# A nanobody against the sporulation protein YqfC

An arginine, long and positively charged, occupied a loop at one end of the chosen site on YqfC, a sporulation protein from Clostridia.

Target sequence: MNLNQHSKNVQQKIAHYLDIPKEIILDLPKITLIGDIQLYIENHRGIIEYTSEKIRIAIAIGELEIGGEKLVIRNITREEMYLDGHIKSVQFNR

Starting nanobody: QVQLVESGGGLVQPGRSLRLSCAASGYTLSDQYTAWYRQAPGKQRELVASILDEDLKNYADSVKGRFTISRDNGKNTVYLQMNSLKPEDTAVYYCNVPVGQYWGQGTQVTVSS

Backbone model:
């Protein structure tokens, strides 16, 4: 079983429990932090701003703003984005 | 060996247009995130526009509606069409592929009366 299938199964269960339409839950960004050094995003809509101190990422519900130091995007595909650095903040902006 | 070569910069008057080109060799751009950055004297590099494909493009707030990023996969080249140029757009413009951190050498754009 790959991680994408497992994550989607969990998200469907959360949507049912919270009475949220499944389509909305599946389109939301899924963000995984490993401590304060790595961040992995699914369902991003691309990069809006990228400096070593701030990365702004488009998402279905607005923008995700990541603040920190030495921020570097290591991989980005249509579905996934992976970055590392010293992460100090993660903010959702509508 | 990967090379990104920018061209198309120059000196232009406010309100005019330029088209920048970023030609890649040793690397296929067609399914890779590519971006244009700019750096004005004394400032940090800032992202101007990014493209993965025609349905996934983003722009800095300061250039929305004036700049358009595009890619010609047959020429392995990414473009930045810059319309309604302002003195504030004066900078060295760099092409970048974030994965692998490939950078071009830059092309100067100067917008002045």
């Amino acid at each position: 079983m790959n991680l994408n299938q497992h994550s989607k199964n969990v998200q469907q269960k959360i949507a049912h429990y919270l009475d949220i339409p499944k389509e909305i839950i599946l389109d939301l960004p899924k963000i995984t932090l490993i401590g304060d050094i790595q961040l992995y995003i699914e369902n991003h809509r691309g990069i809006i701003e990228y400096t070593s101190e701030k990365i702004r990422i488009a998402i279905a519900i607005g923008e995700l703003e990541i603040g920190g130091e030495k921020l570097v995007i290591r991989n980005i595909t249509r579905e996934e984005m992976y970055l590392d650095g010293h992460i100090k903040s993660v903010q959702f902006n509508r | 060996q990967v090379q990104l070569v920018e061209s198309g910069g120059g000196l232009v008057q406010p309100g005019r247009s330029l088209r920048l080109s970023c030609a890649a060799s040793g690397y296929t751009l067609s399914d890779q995130y590519t971006a244009w950055y700019r750096q004005a004297p004394g400032k940090q590099r800032e992202l101007v526009a990014s493209i993965l494909d025609e349905d996934l493009k983003n722009y800095a707030d300061s250039v929305k509606g004036r700049f358009t990023i595009s890619r010609d996969n047959g020429k392995n080249t990414v473009y930045l069409q810059m319309n309604s140029l302002k003195p504030e757009d004066t900078a060295v413009y760099y092409c970048n592929v974030p994965v692998g951190q490939y950078w071009g050498q830059g092309t100067q754009v100067t917008v002045s009366s």

That arginine was R78. The site also included a loop from H44 to I47 and strand residues such as I48, Y50 and I73 to T77. Numbering is sequential along each chain rather than by an antibody scheme. All structures and outcomes were computed, and none was measured in an experiment. Each variant was built from and compared with the incumbent, the best design up to that point.

## 1. T34V and P98I

The binder's T34, in CDR1, had no stable target contact, and P98, in CDR3, only grazed the target's Y50 and I73. The variant ranked far higher and became the incumbent.

V34 still made no steady contact, but I98 rested against the target's I47, Y50 and I73. The binder's Y37 also gained a backbone hydrogen bond to target Y50. Better filling of this hydrophobic patch was the likeliest explanation, although neither substitution was tested alone.

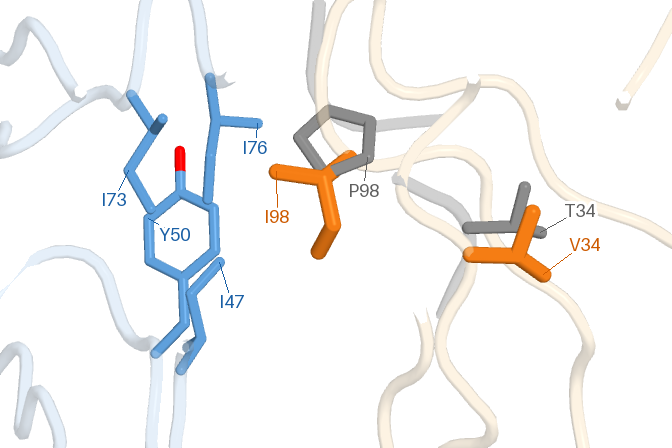
P98I and T34V beside target I47, Y50, I73 and I76, with old side chains gray, new ones orange and target residues blue. Here and below, any dashes link polar atoms that lie close in one sampled model; the discussion ignores those that don't recur across predictions.

## 2. D53H and L56F

In CDR2, D53 formed a salt bridge with the target's R78, while L56 lay against its R45, G46 and R78. Predicted affinity decreased sharply.

F56 extended to target H44, but H53 merely touched R78. The lost charge pair may have outweighed the added surface.

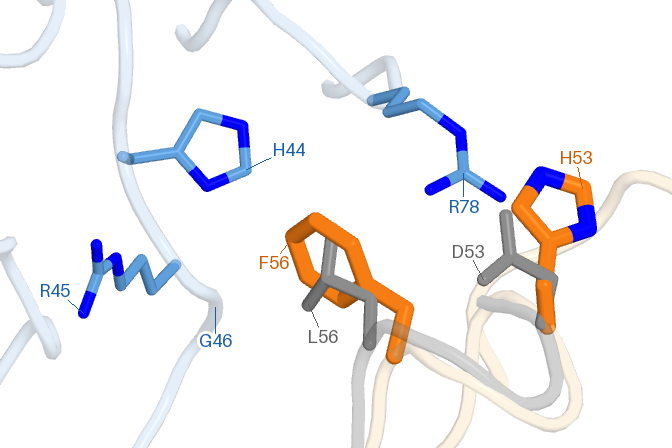
L56F and D53H with target H44, R45, G46 and R78.

## 3. S50R and Y59H

The binder's S50, in CDR2, hydrogen-bonded to the backbone of target I47, and Y59 brushed target I48. The pair came out far behind in the prediction.

No reliable pose emerged. A long arginine may have been hard to accommodate where serine had approached the backbone so closely.

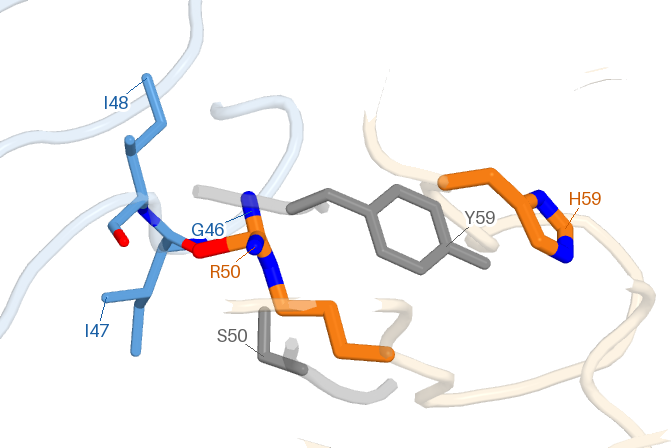
S50R and Y59H with target G46, I47 and I48.

## 4. L56H and N58H

L56 covered the target's R45, G46 and R78. The binder's N58 hydrogen-bonded to the R45 backbone and touched G46, I47 and I48. The modelled interaction got weaker.

H58 kept those contacts and added target A58, while H56 left G46 but bonded to the R78 backbone. These contacts did not explain the decline.

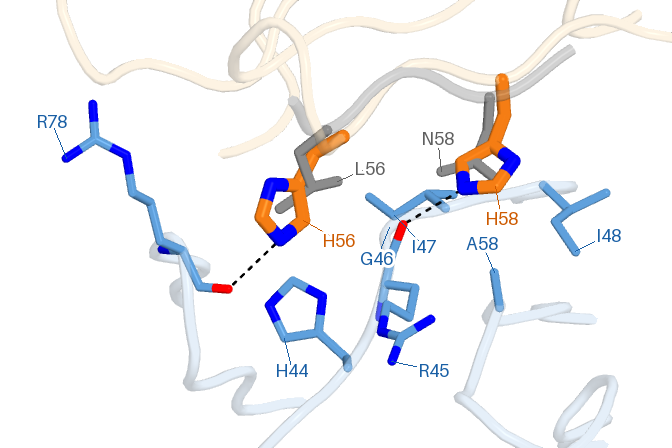
N58H and L56H with target H44 to I48, A58 and R78.

## 5. Y33L, L56F and Y59N

Y33, in CDR1, leaned on the target's G46, I47 and I76 and hydrogen-bonded to the I47 backbone. L56 adjoined R45, G46 and R78, and Y59 skimmed I48. The variant ranked lower.

F56 again reached H44, and N59 had no steady partner. L33 lost G46 and the hydrogen bond, and the binder's S50 lost its bond too, suggesting a looser hold on the I47 backbone.

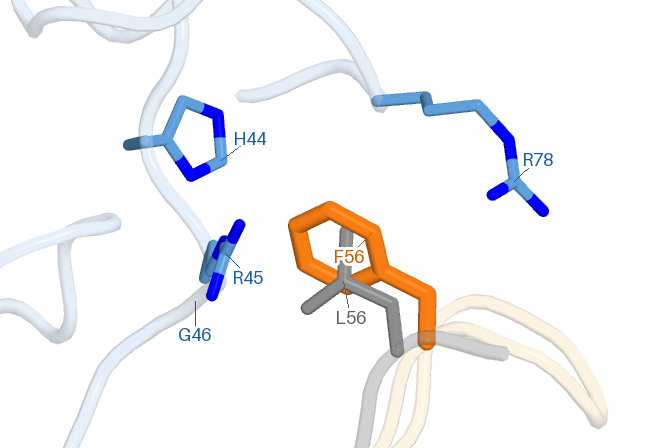
L56F with target H44, R45, G46 and R78.

## 6. L52T, D53I and Y59V

The binder's L52 rested against target R78, D53 paired with its charge, and Y59 lightly touched I48. Together, the substitutions were expected to hurt severely.

The complex could not be modelled with confidence. Changing both the nonpolar and the charged partner of R78 was a plausible cause.

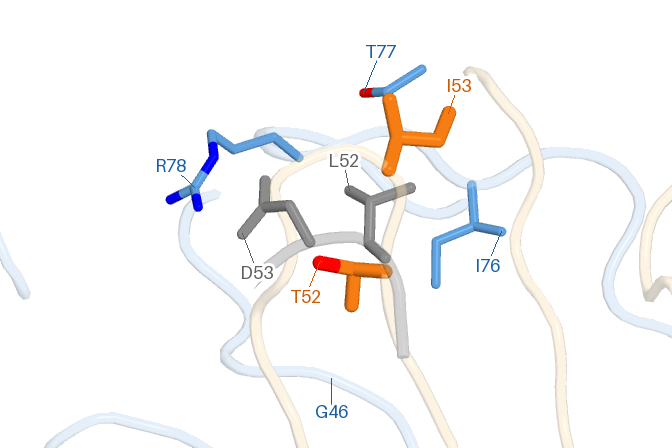
D53I and L52T, laid onto the earlier design's pose, with target G46, I76, T77 and R78.

## 7. L56E

This single substitution placed an acid where leucine had touched the target's R45, G46 and R78. Predicted affinity decreased.

E56 formed a salt bridge with R78 and a hydrogen bond to the G46 backbone. However, the binder's Y33 lost both its bond and its packing with I47, and Y37 lost its bond to target Y50. The new polar contacts apparently did not repay those losses.

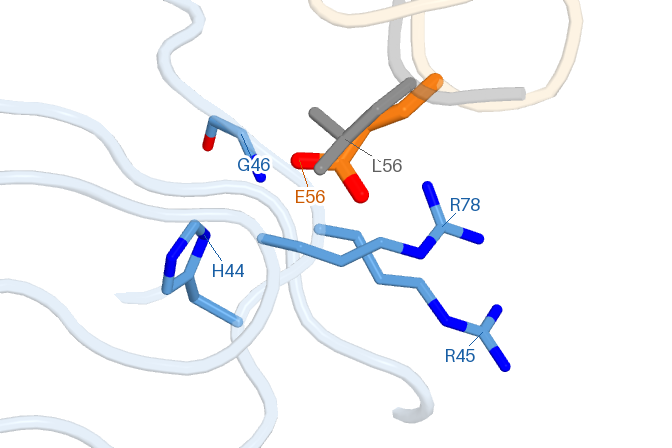
L56E with target H44, R45, G46 and R78.

## 8. Y33E, S50G and I98H

The binder's Y33 and S50 both bonded to the target's I47 backbone, and I98 sat against its I47, Y50 and I73. The modelled interaction became much weaker.

E33 retained the bond but lost G46, G50 made no steady contact, and H98 lost I73. Any of these losses could have contributed.

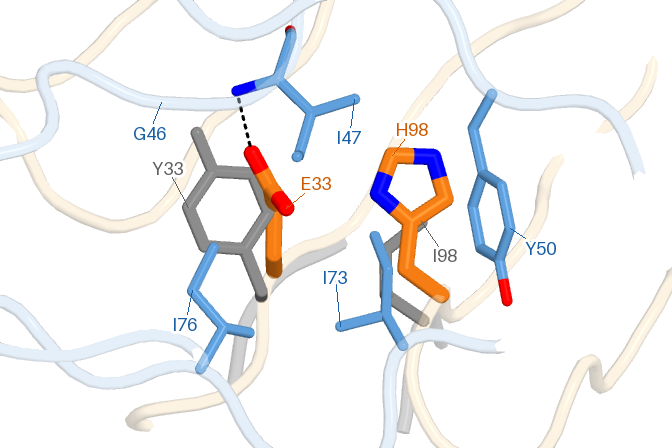
Y33E and I98H with target G46, I47, Y50, I73 and I76.

## 9. S50R, D55G and L56H

The binder's S50 held the I47 backbone, D55 grazed R78, and L56 met R45, G46 and R78. This combination ranked far lower.

As in variant 3, no dependable pose was found. The shared S50R was the natural suspect, though it was never isolated.

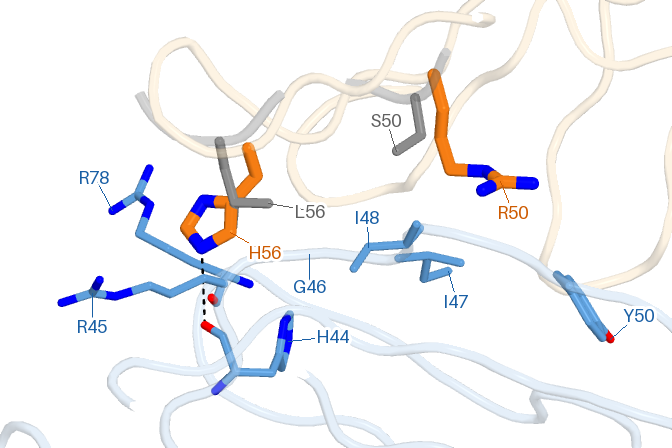
L56H and S50R with target H44 to I48, Y50 and R78.

## 10. D55S, L56W and I98V

D55 lay at the fringe of target R78, L56 against R45, G46 and R78, and I98 against I47, Y50 and I73. Predicted affinity fell steeply.

S55 hydrogen-bonded to R78, W56 added H44, and V98 kept the same partners. Yet the binder's Y37 and S50 lost their backbone bonds, perhaps because the altered side-chain sizes shifted the fit.

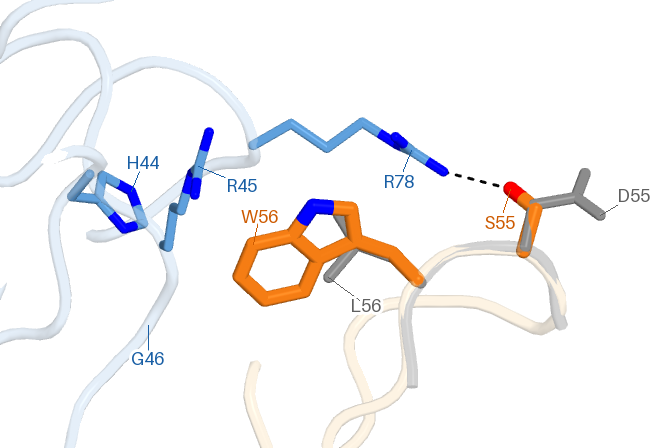
L56W and D55S with target H44, R45, G46 and R78, the old binder laid onto the new pose.

## 11. D53H, D55N and L56I

All three original residues met target R78: D53 through a salt bridge, D55 faintly, and L56 along with R45 and G46. The variant came out behind in the prediction.

H53 touched R78 without the bridge, N55 had no stable contact, and I56 lost G46. Removing two acids near an arginine probably cost electrostatic attraction.

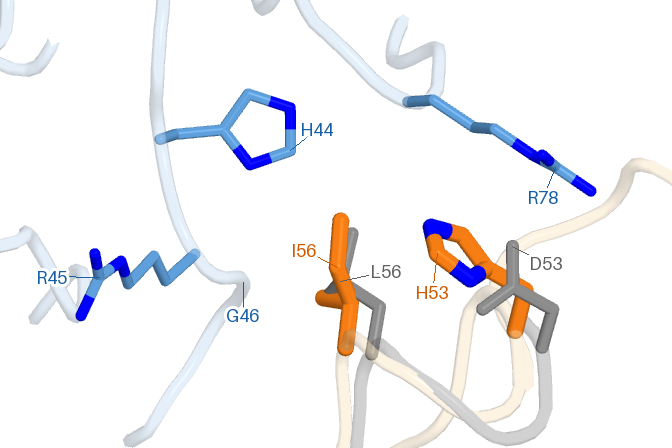
L56I and D53H with target H44, R45, G46 and R78.

## 12. L52Y, L56M and Q101D

L52 touched target R78, L56 touched R45, G46 and R78, and Q101, in CDR3, skimmed target Y50. The modelled interaction got stronger, and all three substitutions passed into the new incumbent.

Y52 added T77, M56 kept leucine's partners, and D101 made no steady contact. Elsewhere, the Y37 bond disappeared, I98 lost I47, and the binder's V99 lost R74. The contacts gave no clear reason for the gain.

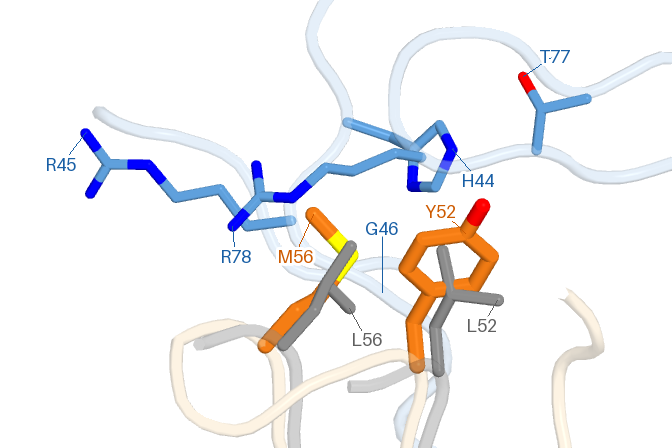
L56M and L52Y with target H44, R45, G46, T77 and R78.

## 13. D53S and D55S

D53 still formed its salt bridge with target R78, which D55 only brushed. Exchanging both for serine decreased predicted affinity.

Neither serine engaged the target steadily, and M56 also lost R78. The result again suggested that the arginine needed an acidic partner.

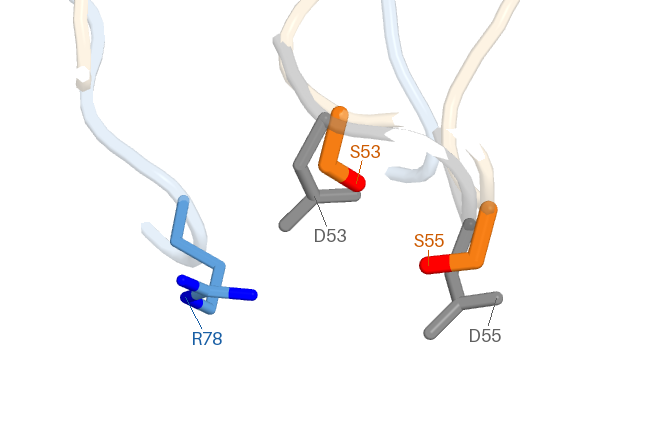
D53S and D55S with target R78.

## 14. D55Y and V99Y

D55 had marginal contact with target R78, and V99, in CDR3, sat against N75 and I76. The variant ranked lower.

Y55 remained marginal, while Y99 kept N75 but lost I76. The rings seemed to add bulk without finding more surface.

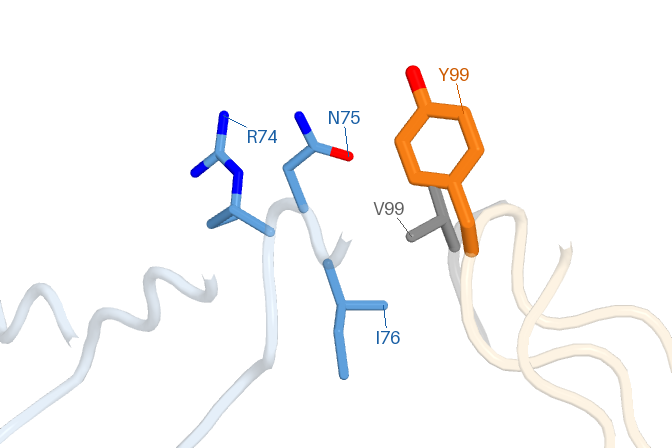
V99Y with target R74, N75 and I76.

## 15. S50Y and Y52D

The binder's S50 bonded to the I47 backbone, and Y52 lay along target T77 and R78. The prediction put this pair far behind.

The new tyrosine kept the backbone bond and touched G46 and I47. D52 bridged to R78, but D53 lost its own bridge, and Y33 shifted from G46 toward T77 and R78. Crowding at position 50 or competition between neighboring acids may have been responsible.

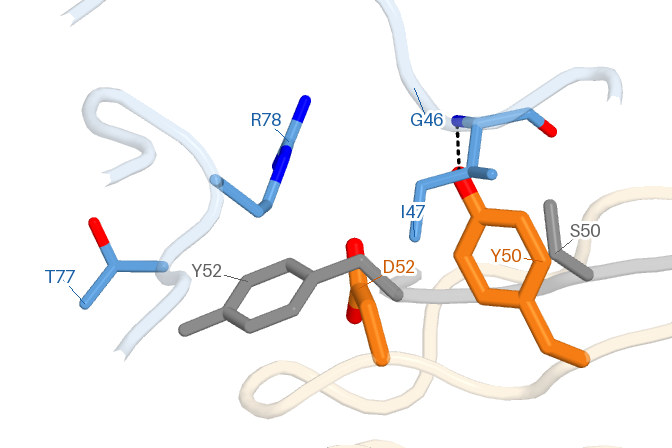
S50Y and Y52D with target G46, I47, T77 and R78.

## 16. Y52K and Y59E

Y52 contacted the target's T77 and R78, and Y59 grazed I48. These substitutions were expected to hurt.

K52 kept both partners, E59 had no steady contact, and D55 gained a salt bridge with R78. Repulsion between the lysine and that arginine was one possible cost.

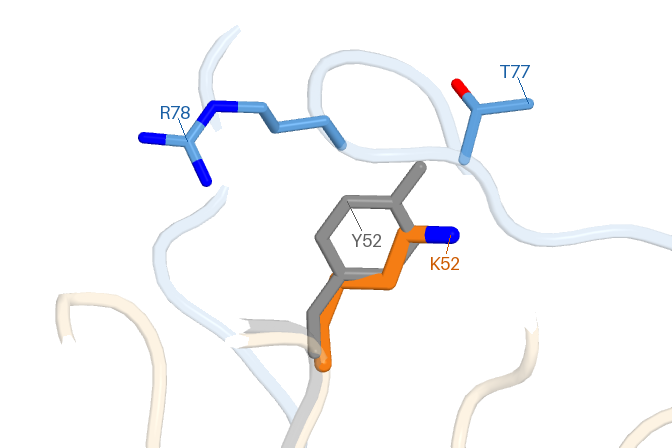
Y52K with target T77 and R78.

## 17. Y52L

Y52, which rested against target T77 and R78, reverted to the original leucine. Predicted affinity increased, making this variant the incumbent.

L52 gave up T77, but M56 reached H44, I98 regained I47, and V99 regained R74. The smaller residue may have let the rest of the interface settle. This also implied that the gain in variant 12 came from L56M, Q101D or both.

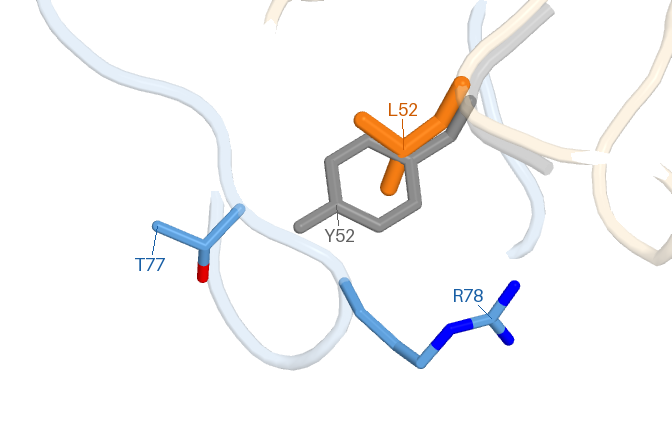
Y52L with target T77 and R78.

## What the predictions favor

Variant 17 was the best design, carrying T34V, L56M, P98I and Q101D. It ranked far above the starting nanobody, and its interface was predicted with confidence.

Final sequence: QVQLVESGGGLVQPGRSLRLSCAASGYTLSDQYVAWYRQAPGKQRELVASILDEDMKNYADSVKGRFTISRDNGKNTVYLQMNSLKPEDTAVYYCNVIVGDYWGQGTQVTVSS

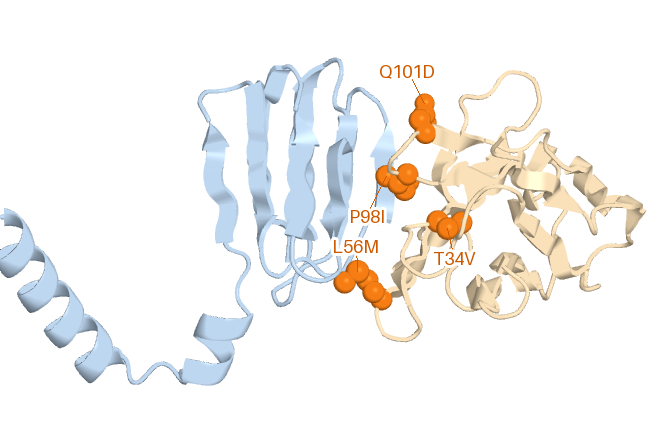
The final complex, with the target pale blue, the binder pale orange and side chains differing from the start as orange spheres.

The predictions favored a close hold on the target's loop backbone, with the binder's Y33 and small, polar S50 bonding to I47, and N58 bonding to R45. Target R78 was best served by an acid at binder position 53, flanked by leucine at 52 and a flexible, nonpolar methionine at 56. In CDR3, isoleucine at 98 suited the target's I47, Y50 and I73 patch, with a compact valine at 99 beside R74 and N75. V34 and D101 were retained without steady contacts or separate evidence of benefit.

Most substitutions came in groups, so individual blame remained uncertain. Still, the predictions argued against removing the acid at binder position 53, replacing Y33 or S50, and putting rings or an acid at 56. They also disfavored gaining a salt bridge to R78 at the expense of the hold on I47.